Biochemist: The target is a bacterial JAB domain-containing protein: MFIISENIYEQLIQDGKKALPREAVGLIFGRKEGTSEITESYVAAENISSSQSSFEFDKKFFETAIASAGSSLIALFHTHPNDLPIPSRKDIDGIGDWTHLKHLILSFYGEPKLKVWGIFNSQIVPEPWRIAK

The starting 86-residue minibinder is: SKKFEEIVEFLKKLLEFLQEKAEELGDPLFSKLVSKFREIFEELKKNELDEISFENLLDVLYYIAEKFPNDELYWFIDKFEYLKNQ

Computed backbone of the complex, before any changes:
């Protein structure tokens, strides 16, 4: 279960809206408790893509974040301004070797809707999530 | 409420079916998805059928049906949709 604090959920919505019509991107830090992951902080990242329909991290930024955070980096976040909160082919191809991270996708197609995705046996699978109170 | 208890009892039967199929199949992905279904079922009971937990459950259930086609599972899904809309 991926557990998102109310404050972080609101930050994701606000950052996603602020970036429109472009994709917002960011990093989510937290801890593991059994089979659950609990969010503790969110850091917005620069989307260096030239396209409104894609996102890209600065590679050095991402590598530095992983090196300094270790296992406390638990998820990647990005938005779909005009598409469902489902990984695109580009999203799947961009995962590379980071199969241990969860992927949060927030859609603005209609009402804002968040989905969480994990990877199991090289397949994208839905990850149950909730807002912590 | 009586509606809450009906849905919980139905989902308990569906979980039992999925657990039985997980033992028969021995598939690691199927077993993982059934474990996720169980987690969501516990959240639904705890939070009295909250909307986010229902959406989580439908996402996992439809993903199972897509990856592992089964006529009994389709029957459970149709019945669940009926109960949900009452």
């Amino acid at each position: 279960m991926f557990i998102i604090s109310e404050n972080i959920y609101e930050q994701l919505i606000q950052d996603g809206k602020k970036a429109l019509p472009r994709e917002a991107v960011g990093l989510i830090f937290g801890r593991k408790e059994g089979t659950s992951e609990i969010t503790e902080s969110y850091v917005a990242a620069e989307n260096i893509s030239s396209s409104q329909s894609s996102f890209e991290f600065d590679k050095k930024f991402f590598e530095t974040a992983i090196a300094s955070a270790g296992s406390s980096l638990i998820a990647l976040f990005h938005t779909h301004p005009n598409d469902l909160p489902i990984p695109s082919r580009k999203d799947i191809d961009g995962i590379g070797d980071w199969t241990h991270l969860k992927h949060l996708i927030l859609s603005f197609y209609g009402e804002p809707k968040l989905k969480v995705w994990g990877i199991f046996n090289s397949q994208i699978v839905p990850e149950p999530w909730r807002i912590a109170k | 409420s009586k509606k809450f208890e009906e849905i919980v009892e139905f989902l308990k039967k569906l979980l039992e079916f999925l657990q039985e199929k997980a033992e028969e199949l021995g598939d690691p992905l199927f077993s993982k998805l059934v474990s996720k279904f169980r987690e969501i079922f516990e959240e639904l009971k705890k939070n009295e059928l909250d909307e986010i937990s229902f959406e989580n459950l439908l996402d996992v259930l439809y993903y199972i049906a897509e990856k592992f086609p089964n006529d009994e599972l389709y029957w459970f899904i149709d019945k669940f949709e009926y109960l949900k809309n009452q």

How does it sit?

Structural biologist: Its second and third helices lie along the target's strands and loops from Lys115 to Ile131, also reaching Met1 and Thr35. Binder Pro28, Leu29 and Lys32 gather around target Phe120, while binder Lys36, Glu43 and Asp59 form salt bridges with target Glu127, Arg130 and Lys115, respectively. All structures and binding changes here are computed, not measured.

Biochemist: Does arginine in place of Lys36, with leucine in place of Lys67, enhance binding?

Structural biologist: No, predicted binding falls, so the parent sequence, the best so far, stays. Arg36 keeps the Glu127 bridge and adds a hydrogen bond to the target's Pro126 backbone. However, position 67 stops grazing target Gln123, binder Leu29 leaves Phe120, and binder Glu39 loses its bond to Thr35. Either substitution could be responsible.

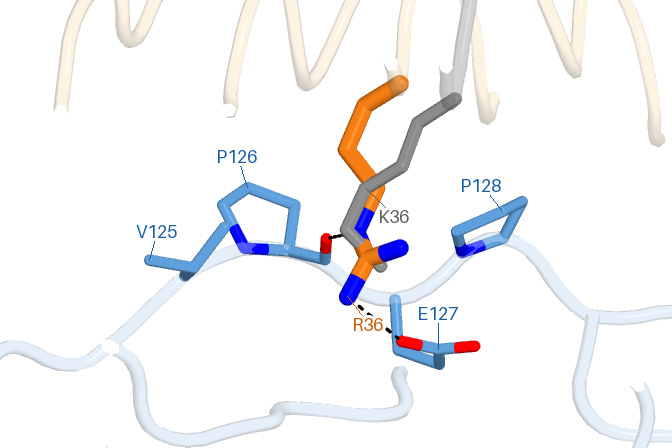
Arginine in place of Lys36 near Pro126, Glu127 and Pro128, with the old side chain gray, the new orange and target residues blue. Throughout, dashed lines are the polar contacts of just the one model drawn; the text counts only contacts that most of the models share.

Biochemist: Tell me plainly whether aspartate in place of Glu39 helps or harms.

Structural biologist: It harms predicted binding and is dropped. From the second helix, glutamate hydrogen-bonds to target Thr35 and the Met1 backbone. Aspartate holds neither, probably because it is one carbon shorter.

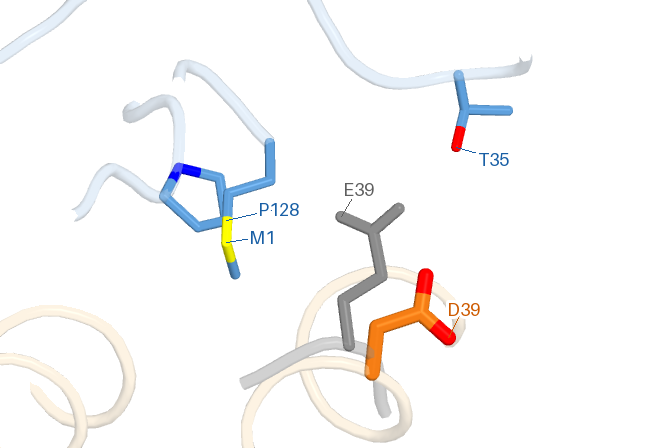
Aspartate in place of Glu39, near target Met1, Thr35 and Pro128.

Biochemist: Do glutamate in place of Asn47 and phenylalanine in place of Tyr63 make it bind better?

Structural biologist: Yes, predicted binding goes up, and both enter the parent sequence. Loop position 47 has no lasting target contact either way. Phe63, on the third helix, gives up tyrosine's hydrogen bond to the target's Ile124 backbone but still rests against Ile124, Val125 and Pro126. That nonpolar patch suits a ring, though neither substitution can claim the gain alone.

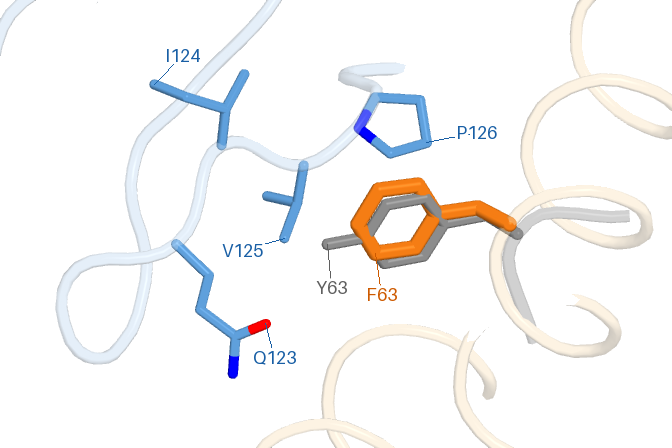
Phenylalanine in place of Tyr63, beside target Gln123 through Pro126.

Biochemist: With aspartate in place of Glu39 and leucine in place of Ile40, is it worse or better?

Structural biologist: Far worse in the prediction, so both are dropped. Leu40 covers target Pro128 as isoleucine does, but Asp39 again loses its hydrogen bonds, and binder Glu43 loses its Arg130 bridge. Aspartate's shortness probably contributes; leucine's share is unclear.

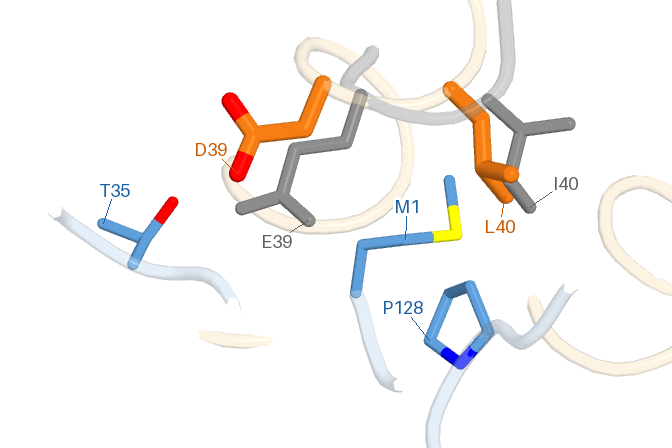
Aspartate in place of Glu39 and leucine in place of Ile40, near target Met1, Thr35 and Pro128.

Biochemist: What is expected from leucine in place of Val60?

Structural biologist: Probably unchanged binding, so valine stays. Both only skim target Pro126 and Pro128 from the third helix, so the extra carbon seems to buy little.

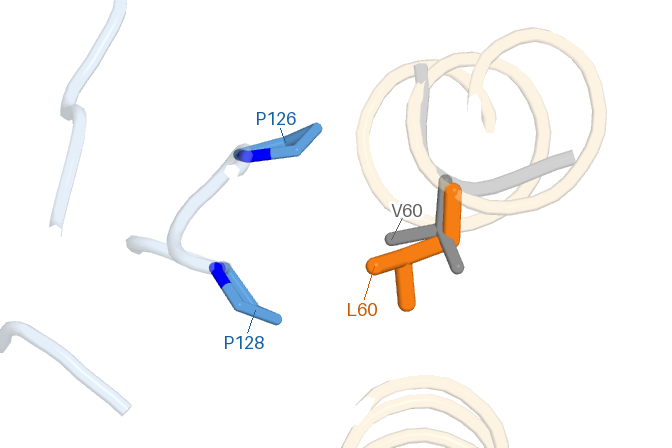
Leucine in place of Val60, near target Pro126 and Pro128.

Biochemist: Does histidine in place of Lys32 enhance binding?

Structural biologist: Yes, predicted binding improves, and histidine is kept. Both residues lean on target Phe120, and binder Lys36 now also nestles against Glu127. A compact ring may suit that aromatic neighbor better than a flexible, charged chain.

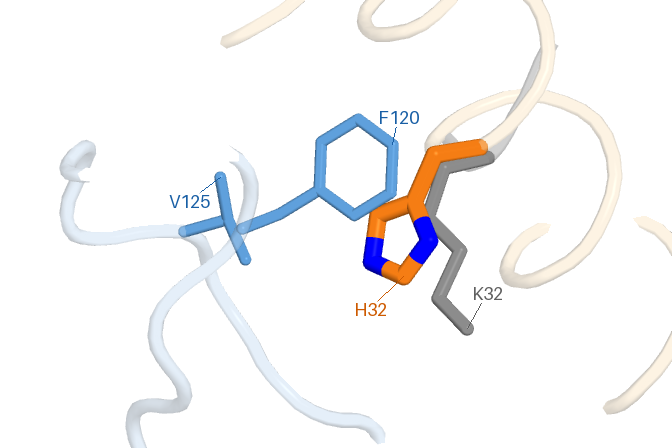
Histidine in place of Lys32, near target Phe120 and Val125.

Biochemist: Does glutamine in place of Lys12 help or harm?

Structural biologist: It harms modelled binding, so lysine stays. Neither residue engages the target from the first helix. Binder Glu39 gains packing against Met1 and Lys36 loses it against Glu127, but the contacts offer no clear explanation.

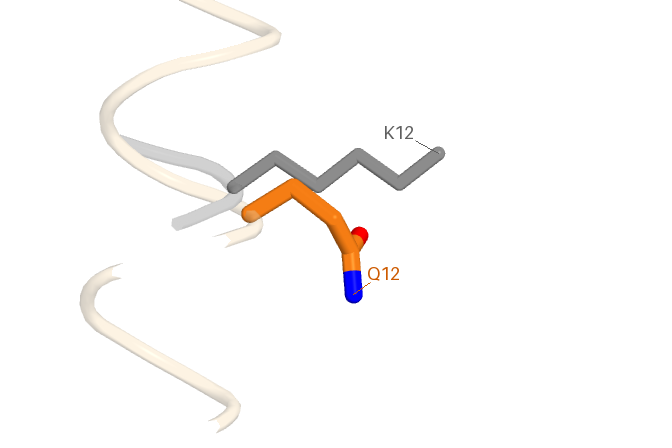
Glutamine in place of Lys12, with no target residue close enough to draw.

Biochemist: Do proline in place of Leu33, aspartate in place of Glu43 and glutamine in place of Ile52 make it bind better?

Structural biologist: Yes, predicted binding rises, and all three are carried forward. Pro33 gives up leucine's faint touch on target Val125 and Pro126. Asp43, on the second helix, keeps Met1 and Arg130 and adds a salt bridge and backbone hydrogen bond with target Lys133. Gln52, on the third, trades Ile131 packing for Arg130 and hydrogen-bonds to the target's Trp129 backbone. Elsewhere, binder Leu29 moves from Phe120 to Gln123, which binder Lys67 now hydrogen-bonds. The new polar links plausibly help, but the credit cannot be divided.

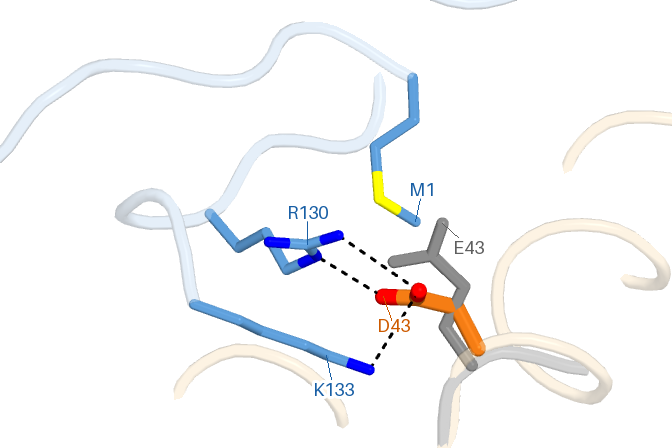
Aspartate in place of Glu43, near target Met1, Arg130 and Lys133.

Biochemist: With glutamine in place of Leu29, lysine in place of Gln52 and tyrosine in place of Phe63, is it worse or better?

Structural biologist: It is predicted to be worse, and none is kept. Gln29 and Tyr63 both hydrogen-bond to target Gln123, but binder Lys67 no longer does. Lys52 loses the Trp129 backbone bond and puts positive charge beside target Arg130, while binder Glu55 loses a bridge to Lys113. Those losses may outweigh the new bonds.

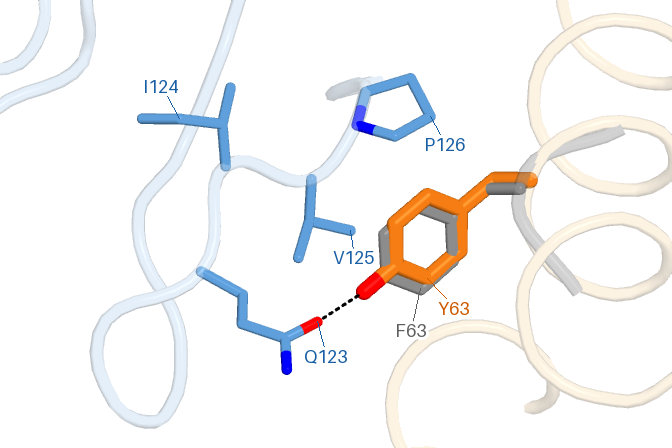
Tyrosine in place of Phe63, beside target Gln123 through Pro126.

Biochemist: What is expected from tyrosine in place of Phe63 alone?

Structural biologist: Probably unchanged binding, so phenylalanine stays. Either ring covers target Val125 and Pro126, and the hydroxyl finds no steady partner. This suggests the previous step's decline involves position 29 or 52.

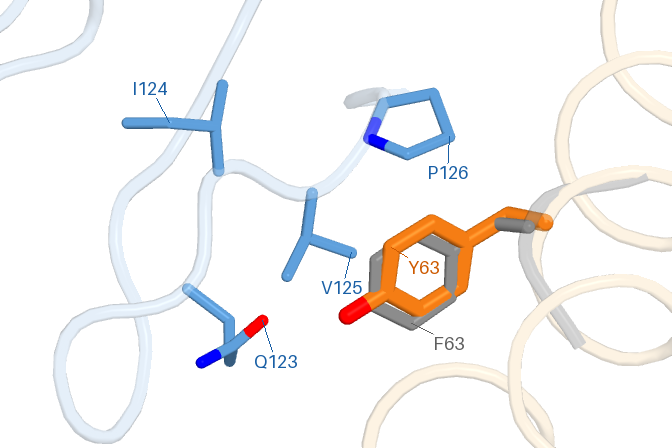
Tyrosine alone in place of Phe63, near target Val125 and Pro126.

Biochemist: Does serine in place of Asp43, with histidine in place of Gln52, enhance binding?

Structural biologist: No, predicted binding drops sharply, and both are discarded. Small, uncharged Ser43 loses the bridges to target Arg130 and Lys133 and only brushes Met1. His52 still touches Trp129 but loses the backbone bond and Arg130. Together they apparently loosen this end of the interface.

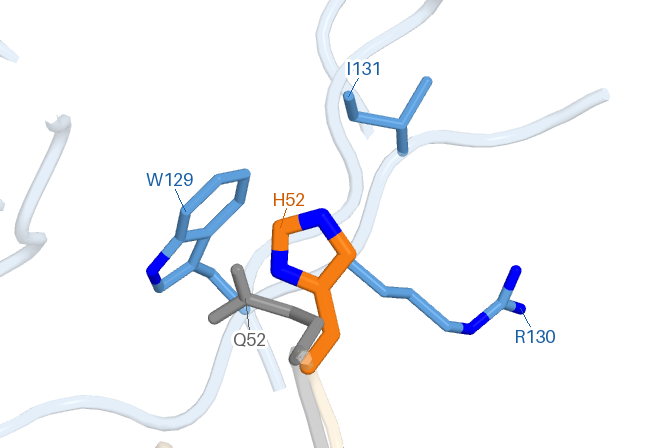
Histidine in place of Gln52, near target Trp129, Arg130 and Ile131.

Biochemist: Do asparagine in place of Asp59 and arginine in place of Lys67 help or harm?

Structural biologist: They harm predicted binding, so the parent sequence stands. Neutral Asn59 keeps contact with target Pro126 but cannot form the Lys115 salt bridge, and Arg67 loses the Gln123 hydrogen bond. Either loss along the third helix could matter.

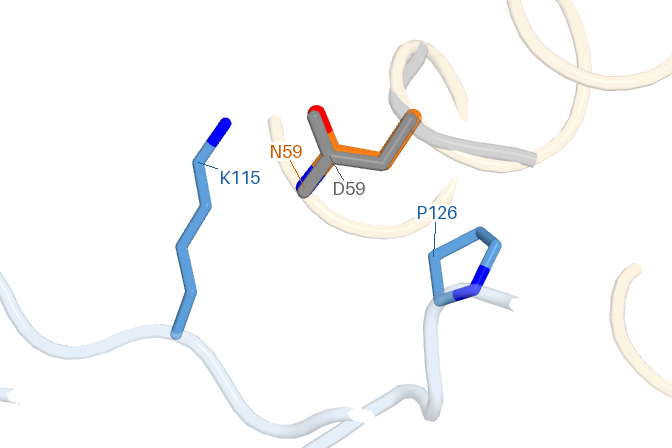
Asparagine in place of Asp59, near target Lys115 and Pro126.

Biochemist: Does tyrosine in place of His32 make it bind better?

Structural biologist: No, predicted binding stays about the same, and histidine remains. Tyrosine reaches target Val125 as well as Phe120, but the smaller ring appears sufficient.

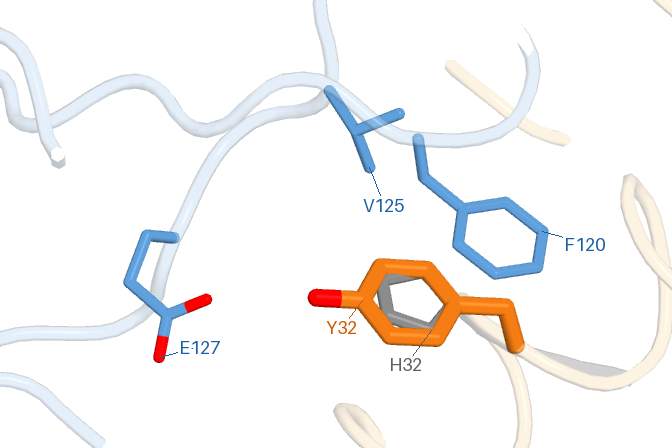
Tyrosine in place of His32, near target Phe120, Val125 and Glu127.

Biochemist: With glutamate in place of Lys36, alanine in place of Asp43 and isoleucine in place of Phe63, is it worse or better?

Structural biologist: Far worse in the prediction, and all are dropped. The binder cannot be placed reliably, so its new contacts are unknown. On the parent's geometry, Glu36 would face like-charged target Glu127, Ala43 could not bridge to Arg130 or Lys133, and Ile63 would offer Val125 and Pro126 no ring.

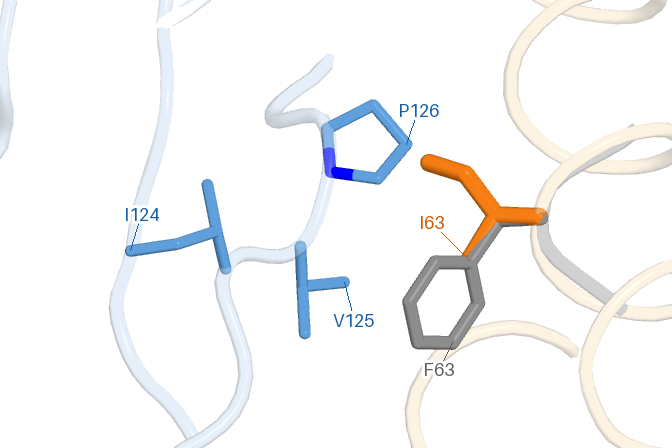
Isoleucine in place of Phe63, laid onto the earlier design's pose beside target Ile124, Val125 and Pro126.

Biochemist: What is expected from isoleucine in place of Leu29?

Structural biologist: Probably unchanged binding, so leucine stays. Isoleucine touches target Phe120 and Asn121 instead of Gln123, apparently an even exchange.

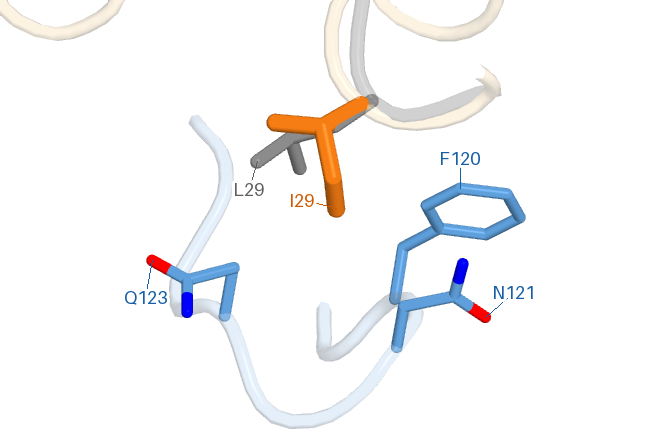
Isoleucine in place of Leu29, near target Phe120, Asn121 and Gln123.

Biochemist: Does methionine in place of Glu39, with proline in place of Asp43, enhance binding?

Structural biologist: No, predicted binding falls, and neither is kept. Met39 swaps hydrogen bonds to target Met1 and Thr35 for nonpolar contact with Met1 and Pro128. Pro43 loses aspartate's contacts and may disturb the helix. The added packing seems not to repay the polar losses.

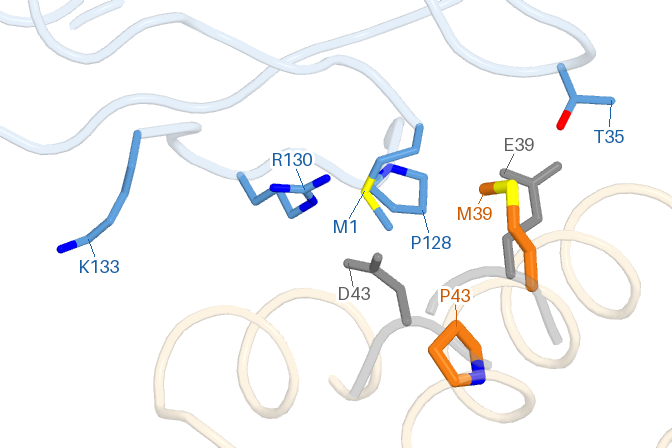
Methionine in place of Glu39 and proline in place of Asp43, near target Met1, Thr35, Pro128, Arg130 and Lys133.

Biochemist: Which design comes out best?

Structural biologist: The one carrying His32, Pro33, Asp43, Glu47, Gln52 and Phe63. It is predicted to bind far better than the start, with a confidently modelled interface.

Its sequence is: SKKFEEIVEFLKKLLEFLQEKAEELGDPLFSHPVSKFREIFEDLKKEELDEQSFENLLDVLYFIAEKFPNDELYWFIDKFEYLKNQ

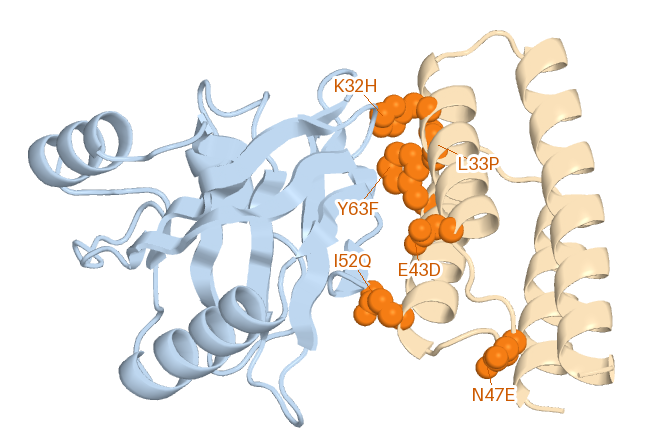
The final complex, with the target pale blue, the binder pale orange and side chains that differ from the start as orange spheres.

Biochemist: So what does this target want from a binder?

Structural biologist: The predictions favor a nonpolar core with matched polar partners around it. The core has a ring at binder 32 against target Phe120, another at 63 over Val125 and Pro126, and Ile40 on Pro128. For charge, they favor Lys36 opposite target Glu127, an acid at 43 facing Arg130 and Lys133, and Glu55 and Asp59 facing Lys113 and Lys115. Hydrogen bonds come from binder Glu39 to Met1 and Thr35, Gln52 and Asn56 to the Trp129 backbone, and Lys67 to Gln123.

They disfavor shortening Glu39 and, on evidence from combined substitutions, removing the charge at 43 or 59, reversing it at 36, or replacing Gln52 with lysine or histidine. Extra bulk at 32, 60 or 63 brings no predicted gain.